Engineer: A histidine sits among hydrophobic side chains on a helical face of our target, a DUF1836 domain-containing protein from Bacillota.

The target sequence is: MKDTCREKIAAAVRGFHLPRYEEIPDVGLYLEQTAKYISEYLSGIQENCITISMISNYVKKNLISRPEKKQYSREQIAYLIFIAVTKNVLSLDDLTYFIGIQKQTYPAQQAYDYFCAELENMLLFVFGLKERLEEIGQDSTDEKLMLRSAVIAVSHKIYLEKCLTALRGEADGI

The starting 64-residue minibinder is: QRSRSRRARSFLDMFENPEDRALAINVLFRFKRVARSYGDGGFTRRAFTAVMALVAEVIRRRRR

Structure prediction before any mutation:
Amino acid sequence: MKDTCREKIAAAVRGFHLPRYEEIPDVGLYLEQTAKYISEYLSGIQENCITISMISNYVKKNLISRPEKKQYSREQIAYLIFIAVTKNVLSLDDLTYFIGIQKQTYPAQQAYDYFCAELENMLLFVFGLKERLEEIGQDSTDEKLMLRSAVIAVSHKIYLEKCLTALRGEADGI
Amino acid sequence: QRSRSRRARSFLDMFENPEDRALAINVLFRFKRVARSYGDGGFTRRAFTAVMALVAEVIRRRRR
């Protein structure tokens, strides 16, 4: 793999950032606005991360609550970001179980902000842009360990997919 | 540690294409750094299994 390809792979995650809970709009977003908002944050690390059909299905399956007057709240958007990232390594049944545990263990804002920090740190570490994994938070609950496992899997999947995309570009000469 | 090393070698032997094998090696090297950070145990063993499964799935899907 050429050095320019390695730099493109590193660049893909160097600027990656998820909005923290307080940064998520709470004015009520319609379905299409919600999908667009999430996709703009996730487009750098995932292809086809979330669609309006997927969001509608998550409501039907009670993975997230029904929107009020067709509008999605800050809390619902936070859950959708988490789902959009982790659905690639967790089944819907696993997600339902995990969200159920989170609701019994941590407030949504605390759990969501922790997830954002864990994912950002793990991506940098897996991609070789960070030399050490920082411990985020002080507890070692079962939820924290389950979340960490999902974040590890997602981060390695993203890394592999970026490598494959880069190698395809080298073969095409583009 | 020793069990993961043997499983890694057996897993990598499944990839006849040298480029696929090199990709799998690179991903497992990255995971090894993560596992070293958290220490050996049931948690990291399960994460290792998950990473091997997704490597196989992603590479297989790419070849279509």

Analyst: All the structures and changes in binding we discuss are computed, not measured.

Engineer: Binder Arg62, in helix 3, touches target Leu164 and the like-charged Arg168. Say we introduce p.Arg62Leu: gain, loss or no real change?

Analyst: A predicted loss. Leucine keeps only Leu164, so removing the repulsion is apparently not enough to help.

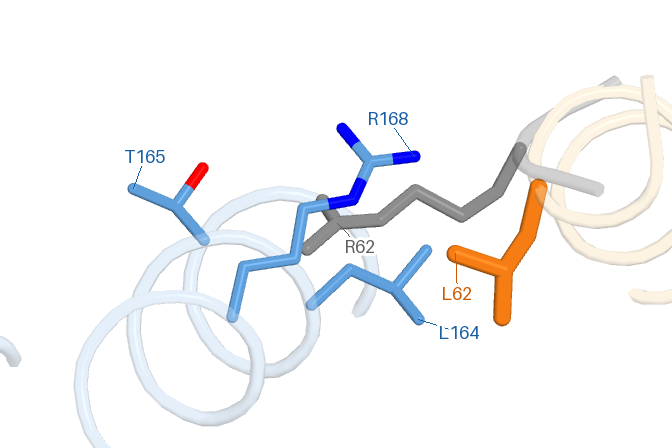
The substitution p.Arg62Leu, old side chain gray and new orange, with target Leu164, Thr165 and Arg168 in blue. These views use one predicted model apiece and draw its polar contacts as dashes; the discussion ignores those that don't recur across predictions.

Engineer: Binder Phe43, in helix 3, rests against target Leu145, Arg148, Ser149 and Ile152. Does p.Phe43Leu impair binding?

Analyst: No, predicted binding is left intact. Leucine reaches only Arg148 and Ser149, suggesting the ring is dispensable. With a tie, the incumbent, our best design so far, stays.

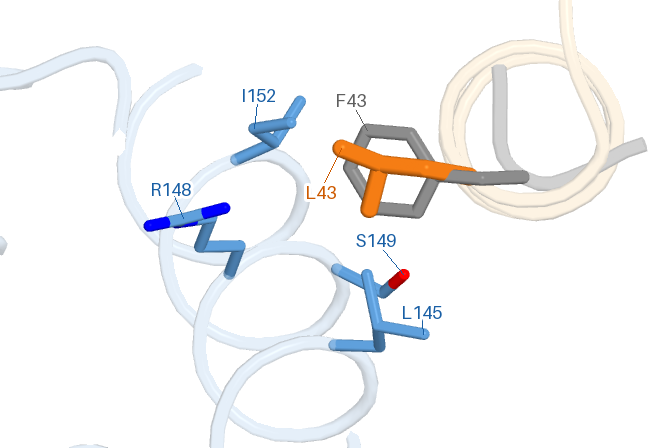
Binder p.Phe43Leu with target Leu145, Arg148, Ser149 and Ile152.

Engineer: In helix 2, binder Leu23 meets target Leu160, Leu164 and Leu167. How does p.Leu23Ile change affinity?

Analyst: It is expected to lower it. Isoleucine loses Leu160, perhaps because branching near the backbone fits this leucine patch less well.

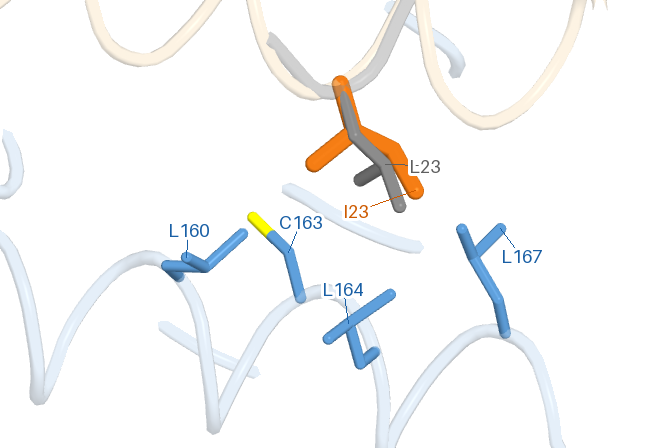
Binder p.Leu23Ile with target Leu160, Cys163, Leu164 and Leu167.

Engineer: Binder Arg61, in helix 3, lies near the target's like-charged Lys157. Is the p.Arg61Lys mutant a poorer binder than the incumbent?

Analyst: No, it is modelled as equivalent. Lysine keeps the charge and makes no lasting contact, so this position probably contributes little.

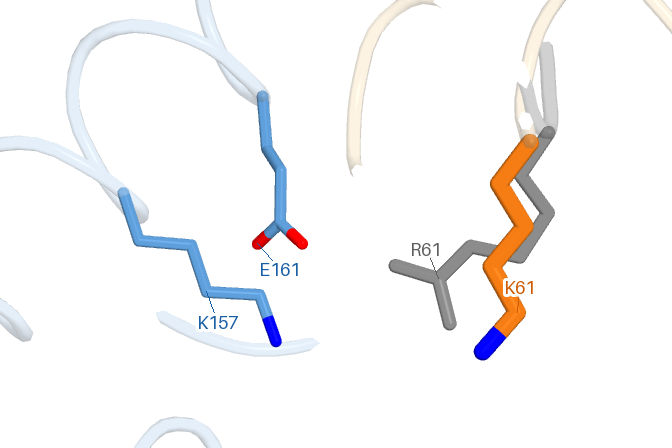
Binder p.Arg61Lys with target Lys157 and Glu161.

Engineer: In helix 2, binder Phe31 touches target Ile152 and His156, its backbone hydrogen-bonding to that histidine. Binder Arg33 lies against target Phe125 and bonds to its backbone. Does p.Phe31Tyr with p.Arg33Thr make the binder stick better?

Analyst: No, predicted binding is far worse. No reliable bound arrangement emerges, so there are no new contacts to interpret, and neither substitution can be singled out.

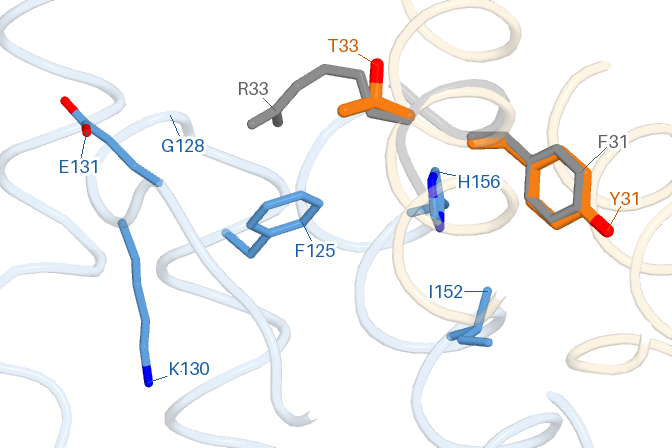
Binder p.Phe31Tyr and p.Arg33Thr with target residues including Phe125, Ile152 and His156.

Engineer: Binder Tyr38, in helix 2, contacts target Met122, Leu133, Arg148 and Ile152. Say we combine p.Tyr38Phe with p.Phe31Met, replacing the ring beside target His156. Gain, loss or no real change?

Analyst: A computed loss. Both new residues miss Ile152, and Met31 lacks the backbone bond to His156. Poorer coverage of this hydrophobic patch may be responsible, through either substitution.

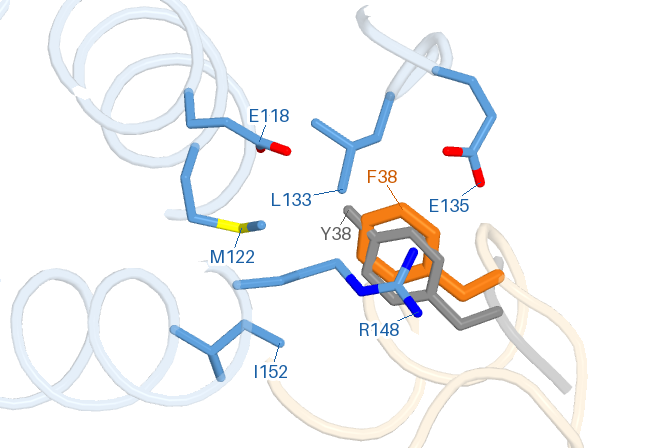
Binder p.Tyr38Phe with target residues including Met122, Leu133, Arg148 and Ile152.

Engineer: Binder Asn26, in helix 2, touches and hydrogen-bonds to target Tyr159, while binder Gly42, in helix 3, has no regular partner. Does p.Asn26Asp with p.Gly42Glu impair binding?

Analyst: No, it greatly improves predicted binding, and this mutant becomes the incumbent. Asp26 keeps the Tyr159 contacts, Glu42 has no stable contact, and binder Glu19 now meets target Leu167. Added negative charge may help an arginine-rich binder approach a site bearing basic residues, but the two effects are not separated.

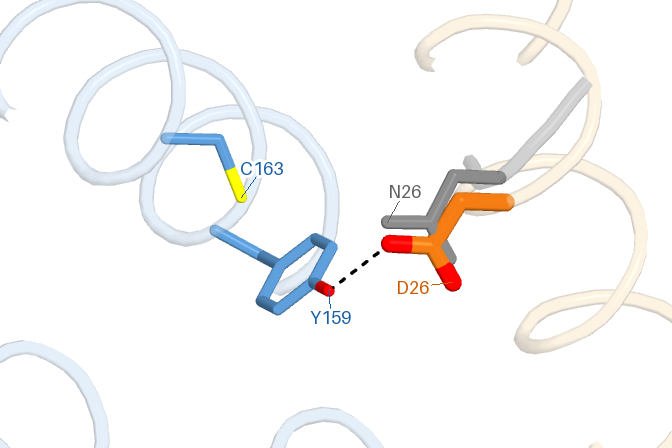
Binder p.Asn26Asp with target Tyr159 and Cys163.

Engineer: Binder Leu23 now sits against target Leu160, Cys163 and Leu164, and binder Asp26 bonds to target Tyr159. How does p.Leu23Met with p.Asp26Ile change affinity?

Analyst: It is predicted to lower it sharply. Methionine adds target Leu167, which binder Glu19 loses, and isoleucine touches Tyr159 without the hydrogen bond. Losing that bond and the charge is a plausible cause, though methionine may share the blame.

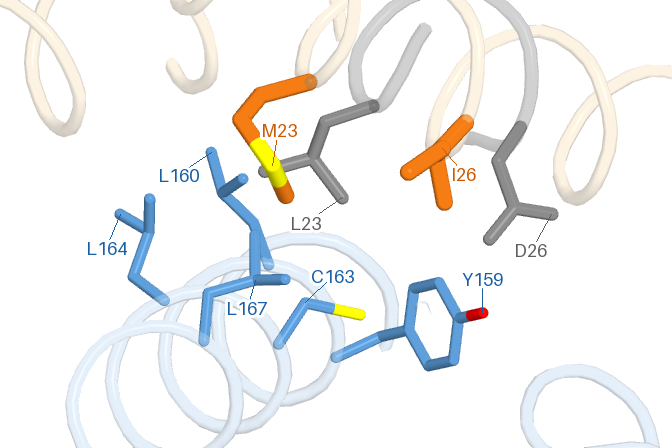
Binder p.Leu23Met and p.Asp26Ile with target Tyr159, Leu160, Cys163, Leu164 and Leu167.

Engineer: Binder Tyr38 still spans target Met122, Leu133, Arg148 and Ile152. Is the p.Tyr38Ile mutant poorer than the incumbent?

Analyst: Yes, a poorer binder by prediction. Isoleucine retains only Arg148 and is probably too short to bridge the patch.

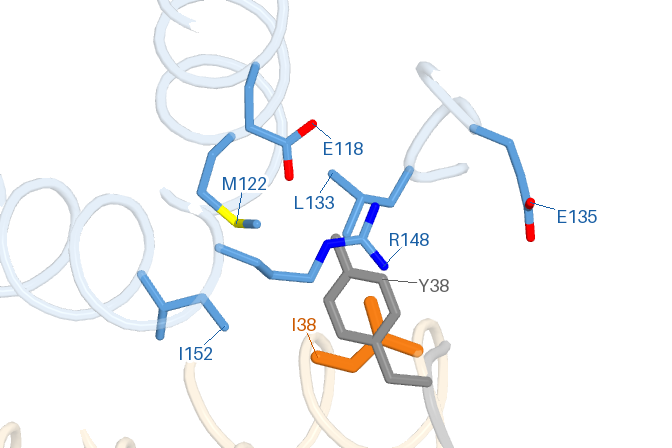
Binder p.Tyr38Ile with target residues including Met122, Leu133, Arg148 and Ile152.

Engineer: In the incumbent, Arg62 touches target Glu161 and Leu164 and hydrogen-bonds to Thr165. Does p.Arg62Ala make the binder stick better?

Analyst: Yes, modelled binding improves, and alanine is carried forward. It touches only Leu164. Shedding positive charge might help, but leucine did that too and fared worse in the starting design, so the contacts leave this unexplained.

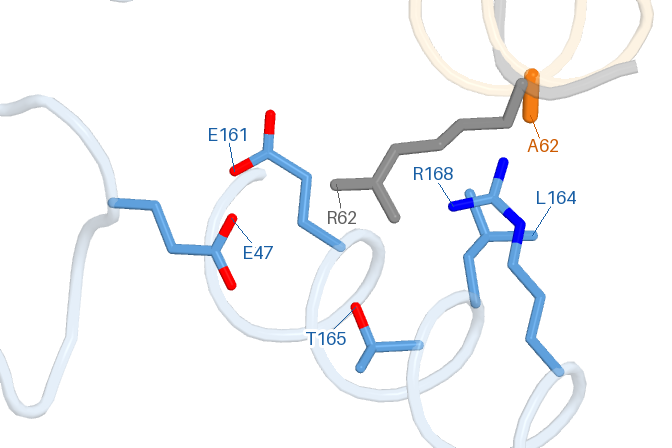
Binder p.Arg62Ala with target residues including Glu161, Leu164, Thr165 and Arg168.

Engineer: Binder Arg46, in helix 3, has no persistent target contact. Say we introduce p.Arg46Gln: gain, loss or no real change?

Analyst: No real change is predicted. Glutamine also finds no partner, and trimming positive charge evidently does not help everywhere.

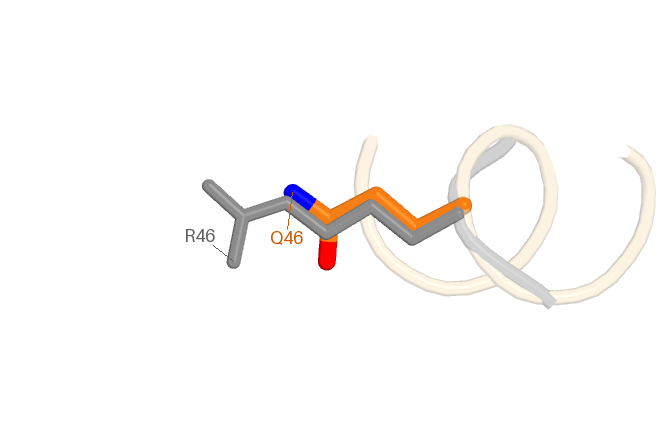
Binder p.Arg46Gln, with no target residue near enough to draw.

Engineer: Neighbouring binder Ala47 also lacks a regular partner. Does p.Ala47Ser impair binding?

Analyst: No, computed binding is left intact. Serine just grazes target Ser149 and Ile152, probably too lightly to matter.

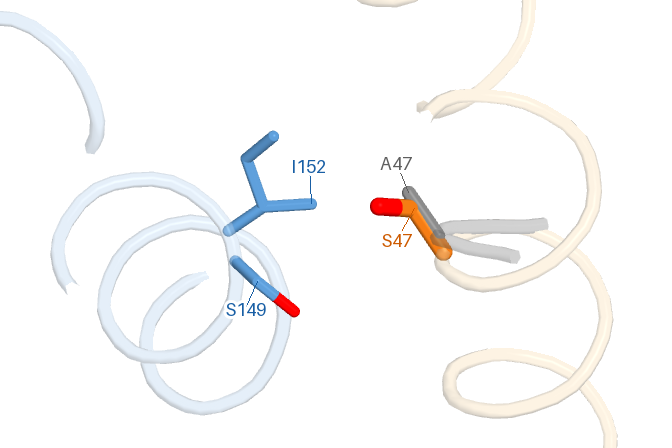
Binder p.Ala47Ser with target Ser149 and Ile152.

Engineer: Binder Val58, in helix 3, leans on target Lys157 and Leu160. How does p.Val58Met change affinity?

Analyst: It is expected to lower it. Methionine additionally reaches target Glu161 and Leu164, but binder Phe43 trades its packing against target Ser149 and Ile152 for a backbone bond to Ser149. The longer side chain may shift the helix.

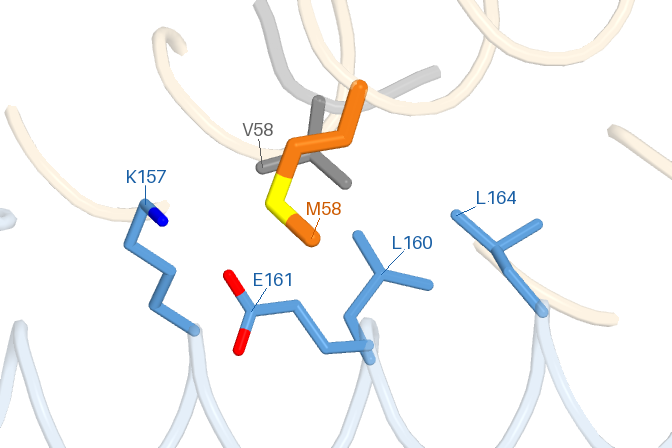
Binder p.Val58Met with target Lys157, Leu160, Glu161 and Leu164.

Engineer: Binder Leu54, in helix 3, covers target Ala153 and Lys157, while binder Asp26 holds target Tyr159. Is the mutant with p.Asp26Glu and p.Leu54Asp poorer than the incumbent?

Analyst: Yes, it is predicted to be far poorer. Glu26 keeps Tyr159 and adds a salt bridge to target Arg6, while Asp54 loses Ala153. Burying a carboxylate where leucine sat is the likelier cost, although neither substitution appears alone.

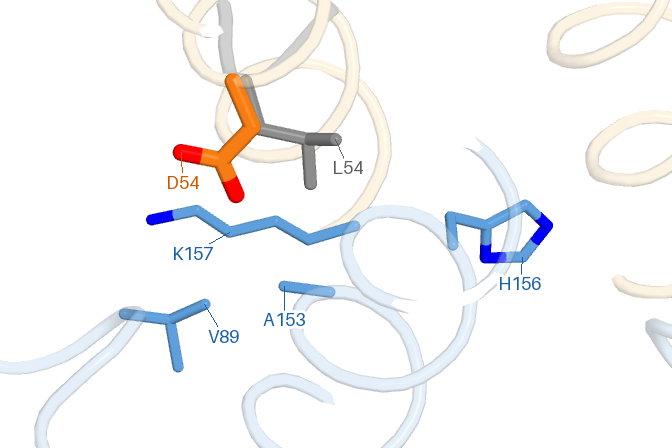
Binder p.Leu54Asp with target Val89, Ala153, His156 and Lys157.

Engineer: Binder Phe43 contacts target Leu145, Arg148, Ser149 and Ile152, and binder Ala62 touches target Leu164. Does p.Phe43Leu with p.Ala62Tyr make the binder stick better?

Analyst: No, predicted binding stays roughly where it was. Leucine keeps the same partners and tyrosine adds target Arg168, which suggests position 62 need not be small.

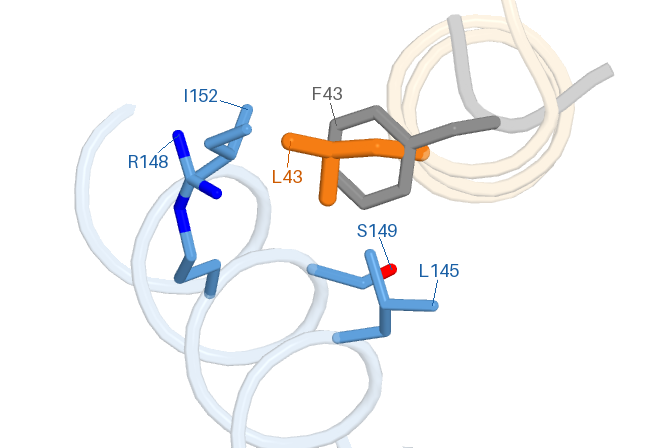
Binder p.Phe43Leu in the double mutant, with target Leu145, Arg148, Ser149 and Ile152.

Engineer: Say we put p.Phe43Leu alone into the incumbent, replacing the ring on that same patch. Gain, loss or no real change?

Analyst: No real change in modelled binding. Leucine misses target Leu145 but keeps the rest, apparently enough for this patch.

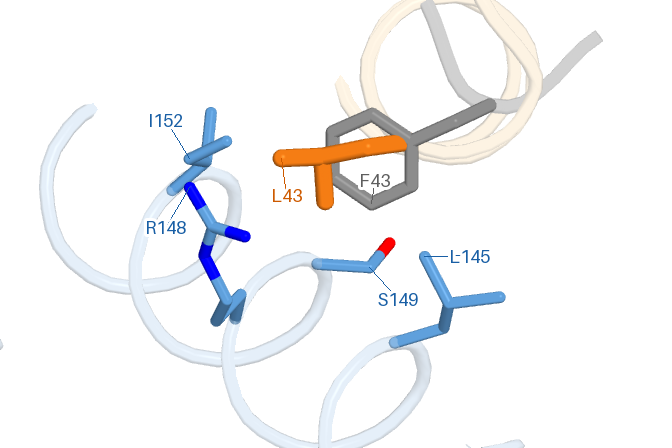
Binder p.Phe43Leu alone, with target Leu145, Arg148, Ser149 and Ile152.

Engineer: Which design is best overall?

Analyst: The one carrying p.Asn26Asp, p.Gly42Glu and p.Arg62Ala. It is predicted to bind far better than the start, with a confidently modelled interface.

Its sequence is: QRSRSRRARSFLDMFENPEDRALAIDVLFRFKRVARSYGDGEFTRRAFTAVMALVAEVIRRARR

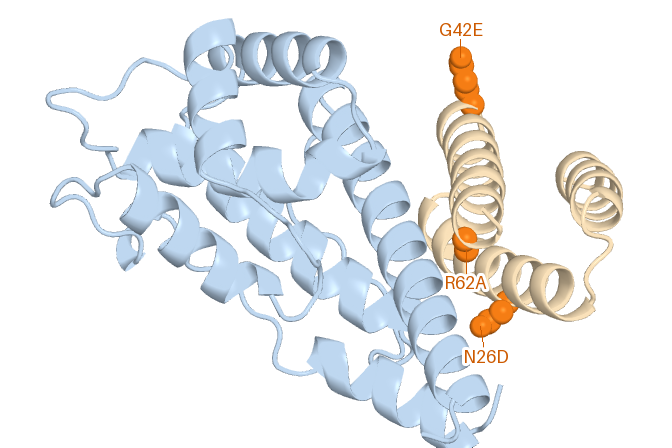
The final complex, target pale blue and binder pale orange, with side chains that differ from the start as orange spheres.

Engineer: What does this target want from a binder?

Analyst: The predictions favor two helices covering the hydrophobic strip around target Ile152, His156, Leu160 and Leu164. In binder helix 2, that means leucine at 23, a hydrogen-bonding aspartate at 26 facing target Tyr159, and tyrosine at 38. Binder Phe31 and Arg33 look worth keeping, though their evidence, like that for Asp26, comes from paired substitutions.

In binder helix 3, they favor hydrophobic Leu54, compact Val58, phenylalanine or leucine at 43, and alanine over arginine at 62, with Glu42 accompanying Asp26. Positions 46, 47 and 61 tolerate the substitutions tried. The predictions argue against isoleucine at 23 or 38, leucine at 62, methionine at 58 and probably an acid at 54. Extra contacts alone do not ensure better predicted binding.